# Mutating an antibody Fv against a heavy metal transport/detoxification protein

The target is a heavy metal transport/detoxification protein from Actinomycetes: MTQPSDVSRNLPMASNDTGPAESPADPGAPVTGTYAVDGMTCGHCAHAVTQELSAVAGVRDVQVDLVAGGTSTVTVVSDAPLDEAAVTAALEEAGDYTLV

Starting Fv, with heavy chain (HC) and light chain (LC) each numbered sequentially: VH: QVQLVQSGAEVKKPGASVKVSCKASGYSHENNGISWVRQAPGQGIEWMGWIGLFSGETNYAQKVQGRVTMTTDRSTSTAYMDLRSLRSDDTAVYYCARAHLDYEDDDVPRVALSVWGQGTTVTVSS VL: DVVMTQSPLSLPVTLGQPASISCRSSQSLLDSDGHNFLNWFQQRPGQSPRRLIYKASNRRSGVPDRFSGSGSGTDFTLKISRVEAEDVGFYYCMQNIQLPLTFGGGTKVEIK

Predicted structure:
Amino acid sequence: MTQPSDVSRNLPMASNDTGPAESPADPGAPVTGTYAVDGMTCGHCAHAVTQELSAVAGVRDVQVDLVAGGTSTVTVVSDAPLDEAAVTAALEEAGDYTLV
Amino acid sequence: QVQLVQSGAEVKKPGASVKVSCKASGYSHENNGISWVRQAPGQGIEWMGWIGLFSGETNYAQKVQGRVTMTTDRSTSTAYMDLRSLRSDDTAVYYCARAHLDYEDDDVPRVALSVWGQGTTVTVSS
Amino acid sequence: DVVMTQSPLSLPVTLGQPASISCRSSQSLLDSDGHNFLNWFQQRPGQSPRRLIYKASNRRSGVPDRFSGSGSGTDFTLKISRVEAEDVGFYYCMQNIQLPLTFGGGTKVEIK
């Protein structure tokens, strides 16, 4: 089986316990981070953010849900959880955008 | 991460031209550009213009309009600034800086200067 | 053009003491989204400028936390909470609300 060994990630019936046990993480399974970002104004911003974040080591995919003049949502799929400092630096290089 | 490397110092006579290069290392995207600024000895910093690295679109400061031409070579990631009809008051250190171009409702981009080159000294003397 | 005025022009400071630099613009740098388009740059002796602060108060990654920016509209301040020897040099404000980009005249920080 090529999929992660997470046989029962959400064990079904929590009864008197503290919740289901998690299966061991699959080494190499991607992780998803979601970031609230301030300062993005237009579609050019989404492309710039995508390019800068894609250059961060281990990033596989970037999606931007743009809210011009408000808080946008940036979703990053990566090999491992990203260092927030690396995300911050990438957003600064894209156009002086900031994490909220 | 991004570095800008400029061409070497130049000594010129009044009336000549100078062409300064600025090679960017690293990746770029459509919102990247190069701004040029200069700093005369003992004086402040003066913006000269910018050029879009991908688009070739330019905007020149009025004080140098007609004497400056900015170009790019995208295949080498190099920007150029050509200043003509040099005068002694053009003596300065010329910097390139990576510009983030953020377009607003009026189609005039806002320009941020994130990373600077090492500078190129241009001396104009008789 | 937006005129940027810095004060003081020269700022001798004692190591470990705070320093404060003022920048005023001839028109508001505040946009409709509530951001102030004001930047601070440091130029150490013999070096290129480097950006310390963007949008008036955001410290660029890698800049020590003793640097802080504040202000809004037309009045802005750069503060160094505890001056270190490496902080010697010139400091410039710059507006990027509109073209042409314009800089303040600079403030020389030196150890007395």
């Amino acid at each position: 089986m090529t999929q992660p060994s997470d046989v029962s990630r959400n064990l079904p019936m929590a009864s008197n316990d503290t919740g289901p046990a998690e299966s061991p993480a699959d080494p190499g399974a991607p992780v998803t981070g979601t970031y609230a970002v301030d300062g993005m104004t237009c579609g050019h911003c989404a492309h710039a953010v995508t390019q800068e974040l894609s250059a961060v080591a281990g990033v596989r995919d970037v999606q931007v849900d743009l809210v011009a003049g408000g808080t946008s949502t940036v979703t990053v799929v990566s090999d491992a959880p990203l260092d927030e400092a690396a995300v911050t630096a990438a957003l600064e290089e894209a156009g002086d955008y900031t994490l909220v | 991460q991004v570095q800008l490397v400029q061409s070497g110092a130049e000594v010129k006579k009044p009336g000549a031209s100078v062409k300064v290069s600025c090679k960017a290392s690293g990746y770029s995207h459509e919102n990247n550009g190069i701004s040029w600024v200069r700093q005369a000895p003992g004086q402040g910093i003066e913006w000269m213009g910018w050029i879009g690295l991908f688009s070739g679109e330019t905007n020149y400061a009025q004080k140098v309009q007609g004497r400056v031409t900015m170009t790019t070579d995208r295949s080498t990631s190099t920007a150029y600034m050509d200043l003509r009809s040099l005068r002694s008051d053009d003596t300065a250190v010329y910097y390139c800086a990576r510009a983030h171009l953020d377009y607003e409702d009026d189609d005039v981009p806002r320009v941020a200067l994130s990373v600077w080159g090492q500078g190129t000294t241009v001396t104009v003397s008789s | 053009d937006v005129v940027m005025t810095q004060s003081p022009l020269s700022l001798p400071v004692t190591l470990g003491q705070p320093a404060s630099i003022s920048c005023r613009s001839s028109q508001s740098l505040l946009d409709s989204d509530g951001h102030n388009f004001l930047n601070w740059f440091q130029q150490r002796p013999g070096q290129s400028p480097r950006r310390l602060i963007y949008k008036a108060s955001n410290r660029r990654s890698g800049v020590p936390d003793r640097f802080s920016g504040s202000g809004s509209g037309t009045d802005f301040t750069l503060k160094i909470s505890r001056v270190e020897a490496e902080d010697v040099g010139f400091y410039y404000c710059m507006q990027n609300i509109q073209l042409p980009l314009t800089f303040g005249g600079g403030t020389k920080v030196e150890i007395k």

Every structure and outcome here is a computed prediction, and no binding has been measured.

## Step 1: LC R60A

Q: Is LC R60A predicted to bind more strongly, more weakly, or the same?

A: Much more weakly. LC Arg60, in CDR-L2, forms a salt bridge with target Glu93. Alanine has neither the charge nor the reach for it, and the model finds no reliable pose. The starting design remains the incumbent, our best so far.

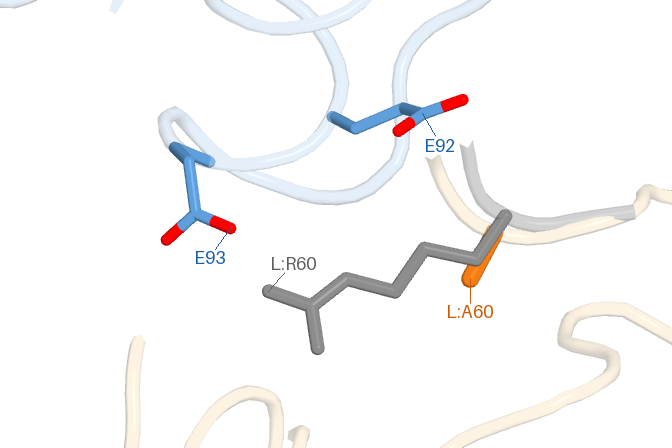
LC R60A overlaid on the incumbent's pose near target Glu92 and Glu93, with the old side chain gray, the new one orange and target residues blue. Dashes in these pictures mark polar contacts in a single prediction; the description keeps to bonds found in a majority of the models.

## Step 2: LC I97L

Q: What happens to predicted binding with LC I97L?

A: It likely stays put. Neither side chain makes lasting contact with the target from this CDR-L3 position. We keep isoleucine.

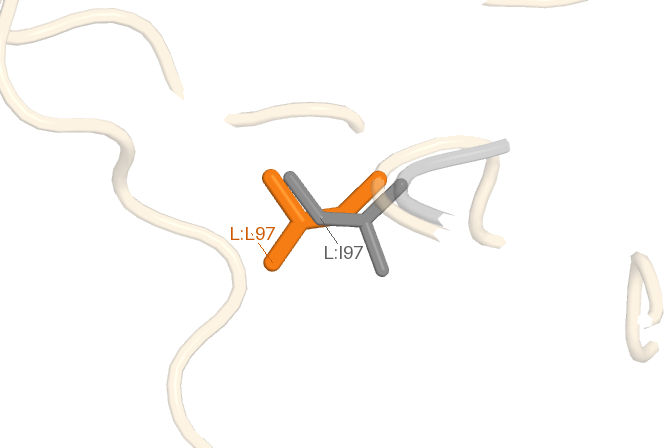
LC I97L, with no target residue close enough to draw.

## Step 3: LC D33T/Y54R

Q: Suppose we swap in LC D33T/Y54R. Is that a predicted upgrade?

A: No, a large downgrade. LC Asp33, in CDR-L1, only grazes target Thr41 and Gly69. Framework LC Tyr54 hydrogen-bonds to target Glu92 and rests against Glu92, Asp96 and Thr98. The double mutant has no dependable pose and is dropped. Losing the ring is a plausible cause, but we cannot separate the two mutations.

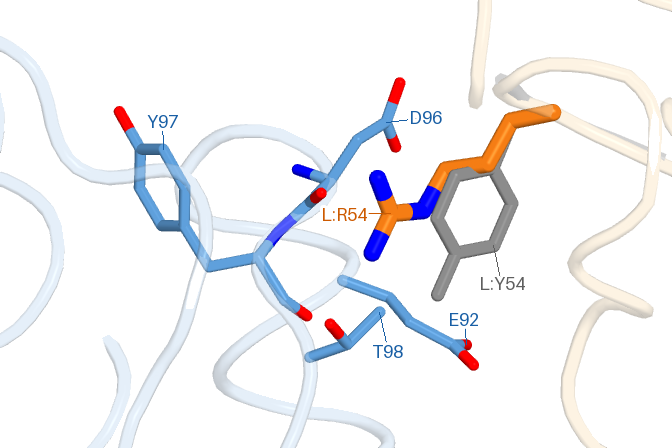
LC Y54R overlaid on the incumbent's pose, with target Glu92, Asp96, Tyr97 and Thr98.

## Step 4: HC Y103E

Q: Which bin does the model give HC Y103E: stronger, weaker or unchanged?

A: Far weaker. HC Tyr103, in CDR-H3, lies against target His44. Glutamate removes the ring and adds charge to an already acidic loop, and either could explain why no convincing pose emerges. Tyrosine stays.

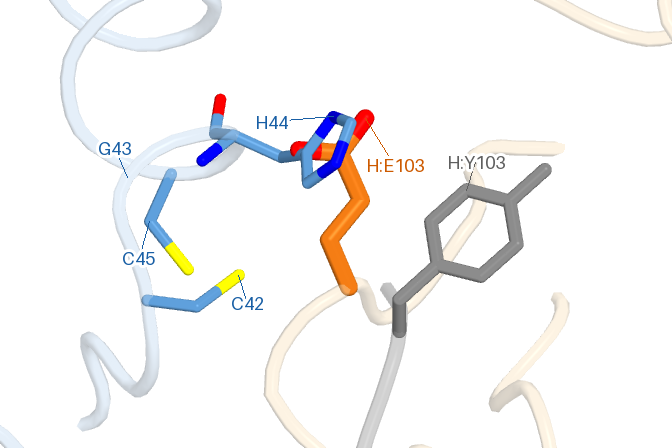
HC Y103E overlaid on the incumbent's pose, with target Cys42, Gly43, His44 and Cys45.

## Step 5: LC R59Y

Q: Where does predicted binding go with LC R59Y?

A: Sharply down. LC Arg59, in CDR-L2, merely brushes target Glu92, yet with tyrosine the pose becomes uncertain. So faint a contact does not explain the result. We keep arginine.

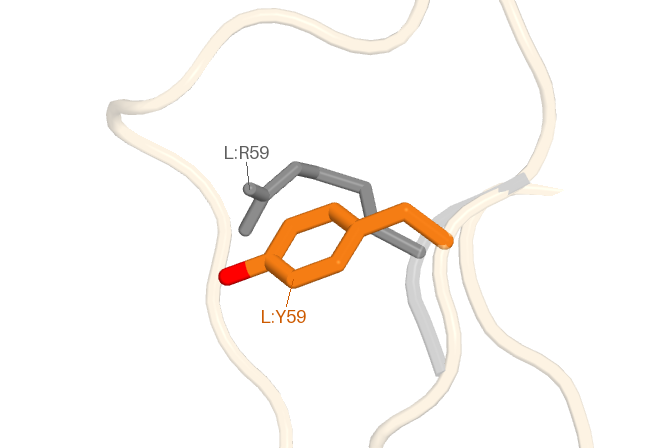
LC R59Y overlaid on the incumbent's pose, with no target residue close enough to draw.

## Step 6: LC S61G

Q: Would LC S61G be an upgrade in the model?

A: No, more of a wash. LC Ser61, in CDR-L2, hydrogen-bonds to target Glu92 through both backbone and side chain, and glycine keeps the backbone bond. Elsewhere, HC Arg98 and His100 lose their links to target Glu52 and Glu93, while HC Asp102 and Glu104 settle against target Thr41, perhaps compensating. The incumbent stands.

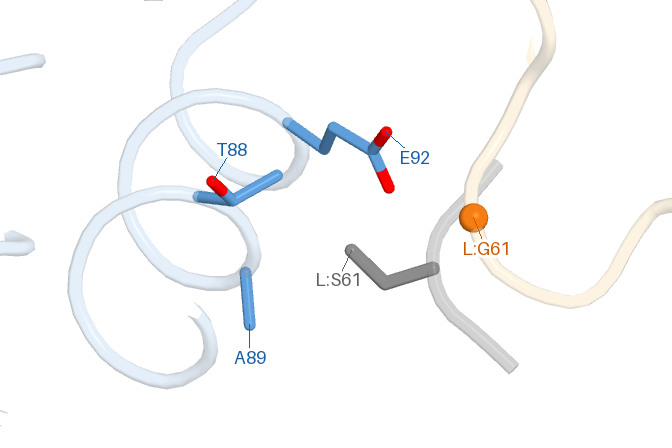
LC S61G with target Thr88, Ala89 and Glu92.

## Step 7: LC S61A

Q: Sort LC S61A by predicted binding: stronger, weaker or no change?

A: Weaker. Alanine also keeps only the backbone bond to target Glu92, and HC His100 slips off target Ala94. Glycine lacks the hydroxyl too, so its loss cannot be the whole story. Perhaps alanine prevents a compensating shift that glycine allows. Serine stays.

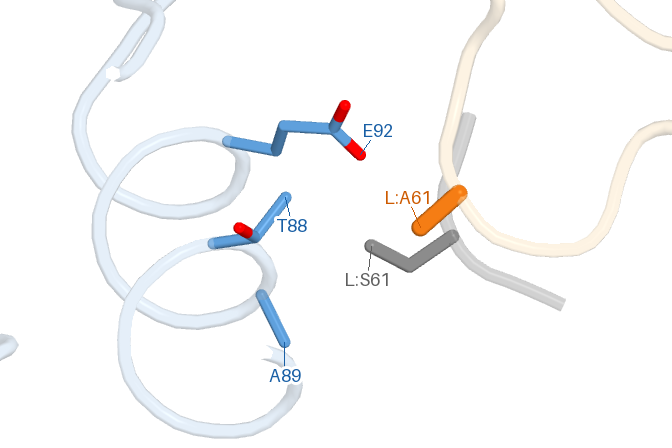
LC S61A with target Thr88, Ala89 and Glu92.

## Step 8: LC R60L

Q: What is binding expected to do with LC R60L?

A: Fall steeply. Leucine offers more bulk than alanine but still cannot form the salt bridge with target Glu93, and no trustworthy pose appears. Bulk alone seems a poor substitute here, so arginine remains.

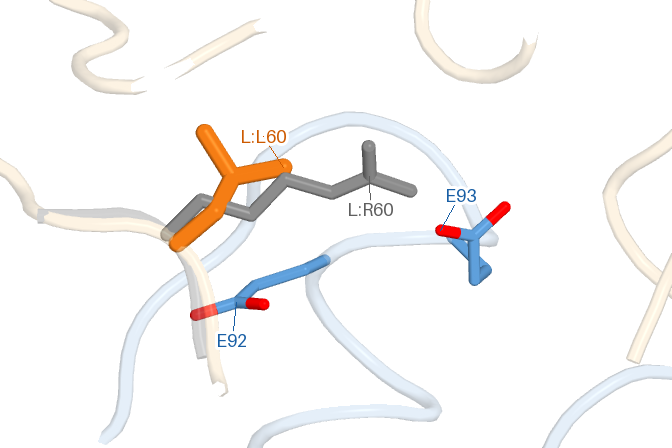
LC R60L overlaid on the incumbent's pose, with target Glu92 and Glu93.

## Step 9: HC A112S

Q: Suppose we try HC A112S. Does predicted binding benefit?

A: Yes, an upgrade. HC Ala112, in CDR-H3, hardly reaches target Asp96, whereas serine hydrogen-bonds to it. A hydroxyl gives the carboxylate a donor with little added bulk, which probably explains the gain.

The surroundings shift too. HC Glu30 moves from target His47 to His44, HC His100 switches its bond from the backbone of target Glu93 to that of Ala94, and HC Glu104 meets target Thr41. HC Arg98 loses its salt bridge with target Glu52. This variant becomes the incumbent.

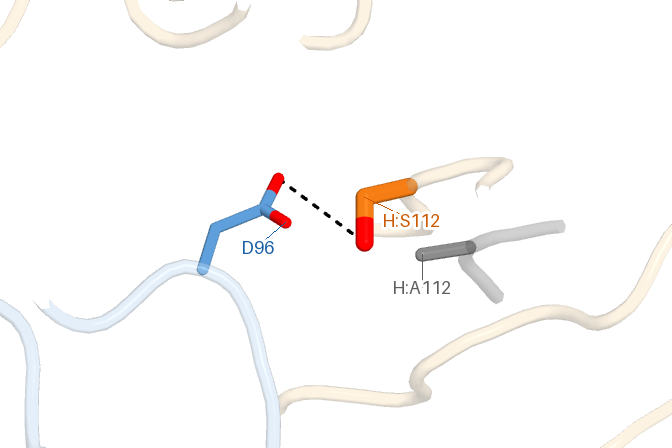
HC A112S with target Asp96.

## Step 10: HC E104D

Q: Is HC E104D a stronger, weaker or equal binder in the model?

A: Weaker. HC Glu104, in CDR-H3, leans on target Thr41, while aspartate, one methylene shorter, scarcely touches it. The charge is the same, so reach seems to matter. LC His35 gains a hydrogen bond to target Asp38, apparently too little to compensate. Glutamate stays.

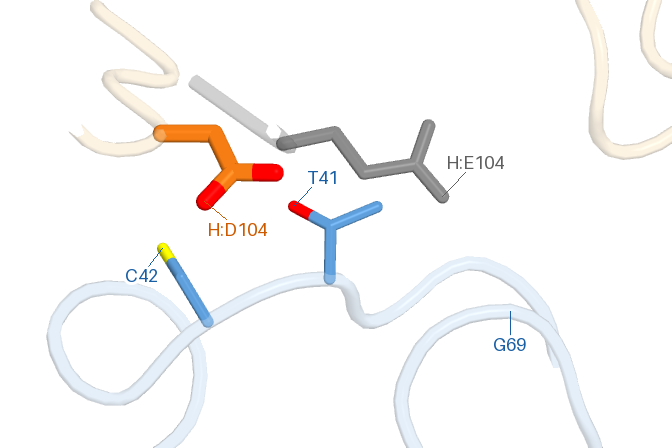
HC E104D with target Thr41, Cys42 and Gly69.

## Step 11: LC R60Y

Q: What happens to predicted binding with LC R60Y?

A: It drops a long way, and the pose becomes unreliable. In this incumbent, LC Arg60 only skims target Glu92 and Glu93, so a broken salt bridge is no explanation. Its charge may still help near these acids, or the ring may not fit. The incumbent holds.

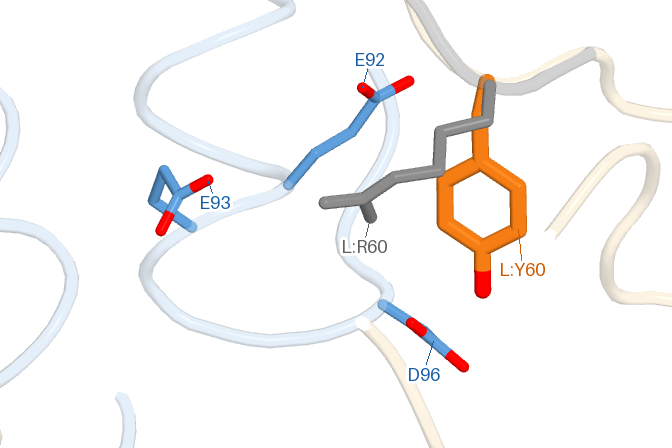
LC R60Y overlaid on the incumbent's pose, with target Glu92, Glu93 and Asp96.

## Step 12: LC Y54N/R60Y

Q: Would swapping in LC Y54N/R60Y be a predicted upgrade?

A: Yes, an upgrade. LC Tyr54 bonds to target Glu92 and covers Glu92, Asp96 and Thr98, whereas asparagine touches only Asp96. LC Tyr60, replacing a marginal arginine contact, now lies against target Glu92 and Asp96 and hydrogen-bonds to Asp96. LC His35 gains its bond to target Asp38 and HC Asn31 nestles against target His44, though LC Arg51 loses a salt bridge with target Asp96.

Since LC R60Y alone fares badly, shrinking position 54 probably makes room for the new ring. LC Y54N is untested alone, so the credit goes to the pair, and both carry forward.

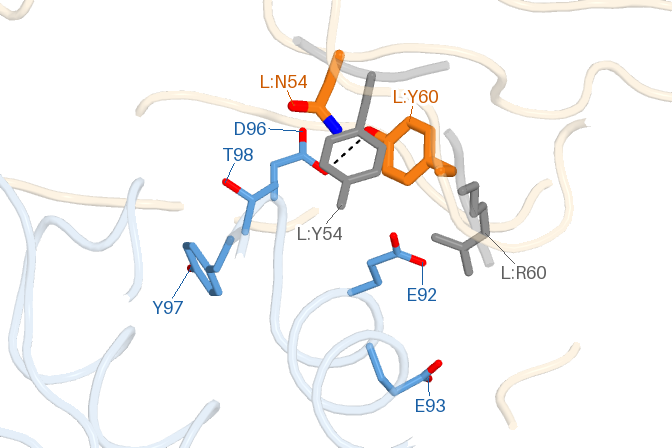
LC Y54N/R60Y with target Glu92, Glu93, Asp96, Tyr97 and Thr98.

## Step 13: LC N54D

Q: Where does the model sort LC N54D: stronger, weaker or unchanged?

A: Much weaker, with no settled pose. LC Asn54 sits against target Asp96. Aspartate has nearly the same shape but puts one carboxylate beside another, so repulsion is the likely cause. We keep asparagine.

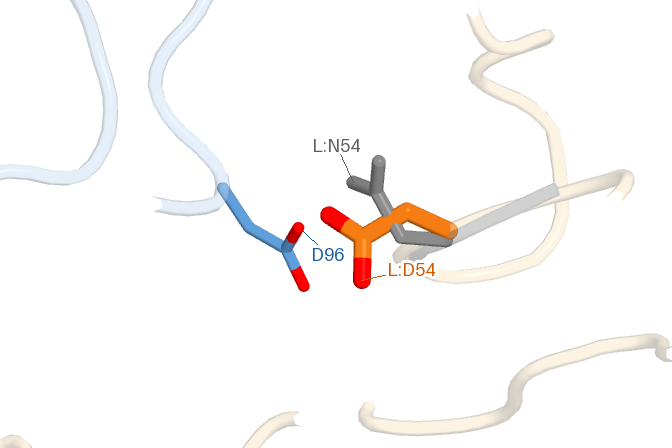
LC N54D overlaid on the incumbent's pose, with target Asp96.

## Step 14: HC S112N

Q: How does predicted binding respond to HC S112N?

A: It falls sharply. HC Ser112 hydrogen-bonds to target Asp96. Asparagine can also donate a bond, yet it yields no credible pose, which suggests that size or geometry matters. Serine remains.

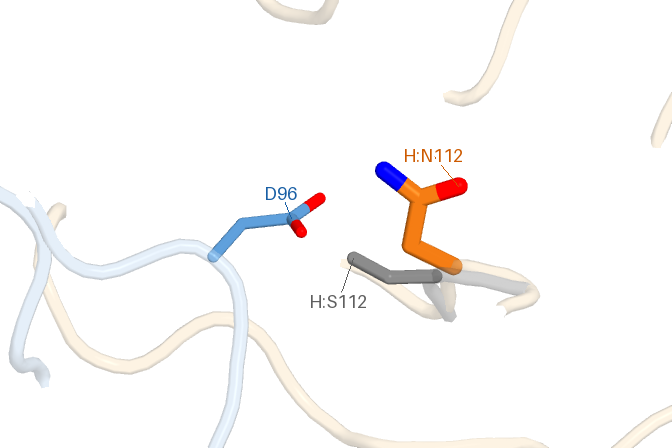
HC S112N overlaid on the incumbent's pose, with target Asp96.

## Step 15: HC S112K

Q: Suppose we put in HC S112K. Should we expect an upgrade in binding?

A: No, a large predicted downgrade. Lysine might seem a natural partner for target Asp96, but it gives up serine's bond there and instead touches Gly95 and bonds to its backbone. HC Arg98, LC His35 and LC Asn58 lose contacts with target Glu93, Asp38 and Thr98, respectively. The side chain is probably too long, and the incumbent stands.

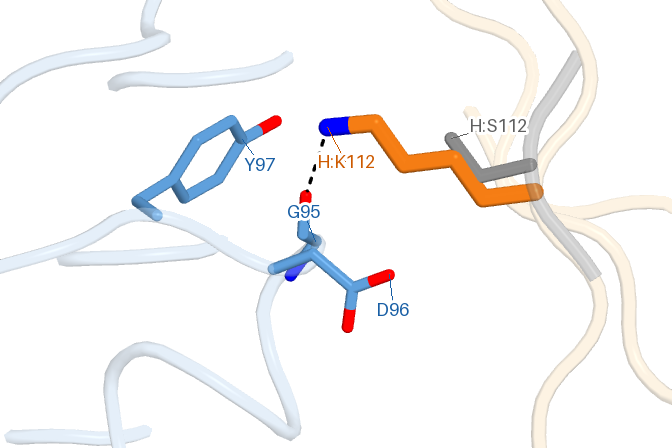
HC S112K with target Gly95, Asp96 and Tyr97.

## Step 16: HC S112V

Q: Does HC S112V belong with the stronger, weaker or unchanged predicted binders?

A: Weaker, by a wide margin, and without a secure pose. Valine is branched and cannot hydrogen-bond to target Asp96 through its side chain. Together, the variants suggest that this position needs a residue both small and able to donate a bond. Serine stays.

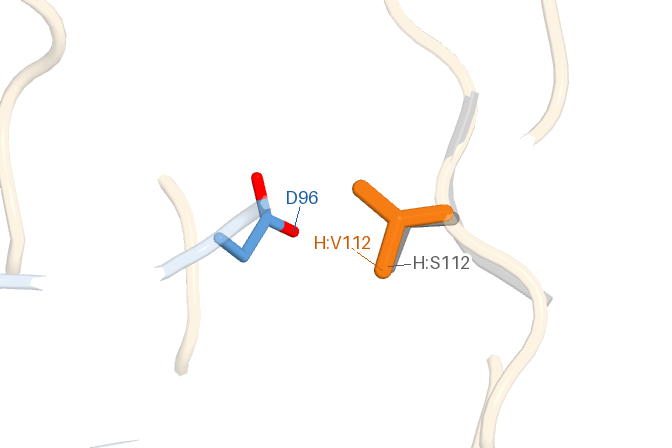
HC S112V overlaid on the incumbent's pose, with target Asp96.

## Step 17: HC S28I

Q: What happens to modelled binding with HC S28I?

A: It likely goes up. Neither serine nor isoleucine holds a target contact from this CDR-H1 position. Elsewhere, LC Arg51 gains a hydrogen bond to the backbone of target Glu92, and HC His100 loses its packing against target Ala94. The contacts give no clear explanation, though an effect on loop shape is possible. This becomes the incumbent.

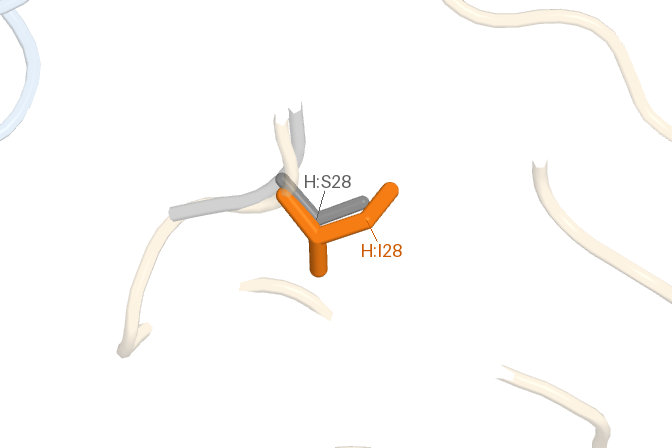
HC S28I, with no target residue close enough to draw.

## Step 18: HC Y103N

Q: Would HC Y103N be an upgrade for predicted binding?

A: No, about even. HC Tyr103 now only grazes target Thr41 and Cys42, and asparagine similarly grazes Cys42 and His44, while HC Glu104 loses its packing against target Thr41. The ring seems dispensable here. The earlier glutamate result may reflect its charge, or the ring's closer contact in that design. We keep tyrosine.

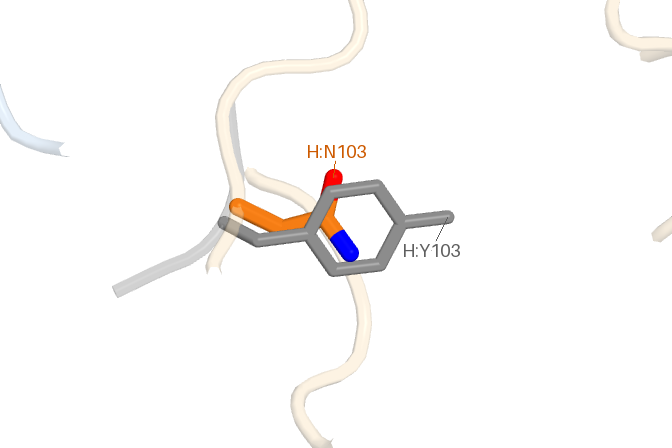
HC Y103N, with no target residue close enough to draw.

## The final design

The best design carries HC S28I/A112S and LC Y54N/R60Y. It is predicted to bind far better than the start, with a confidently modelled interface.

Final sequence: VH: QVQLVQSGAEVKKPGASVKVSCKASGYIHENNGISWVRQAPGQGIEWMGWIGLFSGETNYAQKVQGRVTMTTDRSTSTAYMDLRSLRSDDTAVYYCARAHLDYEDDDVPRVSLSVWGQGTTVTVSS VL: DVVMTQSPLSLPVTLGQPASISCRSSQSLLDSDGHNFLNWFQQRPGQSPRRLINKASNRYSGVPDRFSGSGSGTDFTLKISRVEAEDVGFYYCMQNIQLPLTFGGGTKVEIK

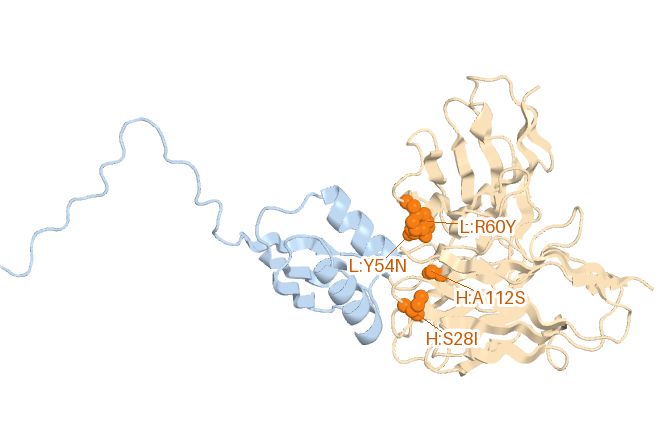
The whole final complex, with the target pale blue, the binder pale orange and side chains that differ from the start as orange spheres.

## What this target wants from a binder

The predictions favor hydrogen-bond donors fitted closely around the target's acidic stretch from Glu92 to Asp96. Target Asp96 suits a small hydroxyl at HC 112 and a tyrosine at LC 60, provided that tyrosine is paired with a smaller neutral neighbor such as LC Asn54. LC Ser61 and Arg51 bond to target Glu92, HC Arg98 forms a salt bridge with target Glu93, and HC His100 and LC Lys55 bond to the target backbone at Ala94 and Asp96.

Beyond that stretch, HC Glu104 appears to need its full length to reach target Thr41, and isoleucine is favored at HC 28 for unclear reasons. HC Tyr27, His29, Glu30 and Asn31 line the target helix from His44 to Glu52, HC Asp102 bonds to target Tyr97, and LC His35 bonds to target Asp38, though no step mutates these positions.

The predictions disfavor an acid at LC 54 or HC 103, side chains larger than serine at HC 112, alanine at LC 61 and tyrosine at LC 59. They also disfavor replacing LC Arg60 while LC Tyr54 remains, so those two positions are best designed together.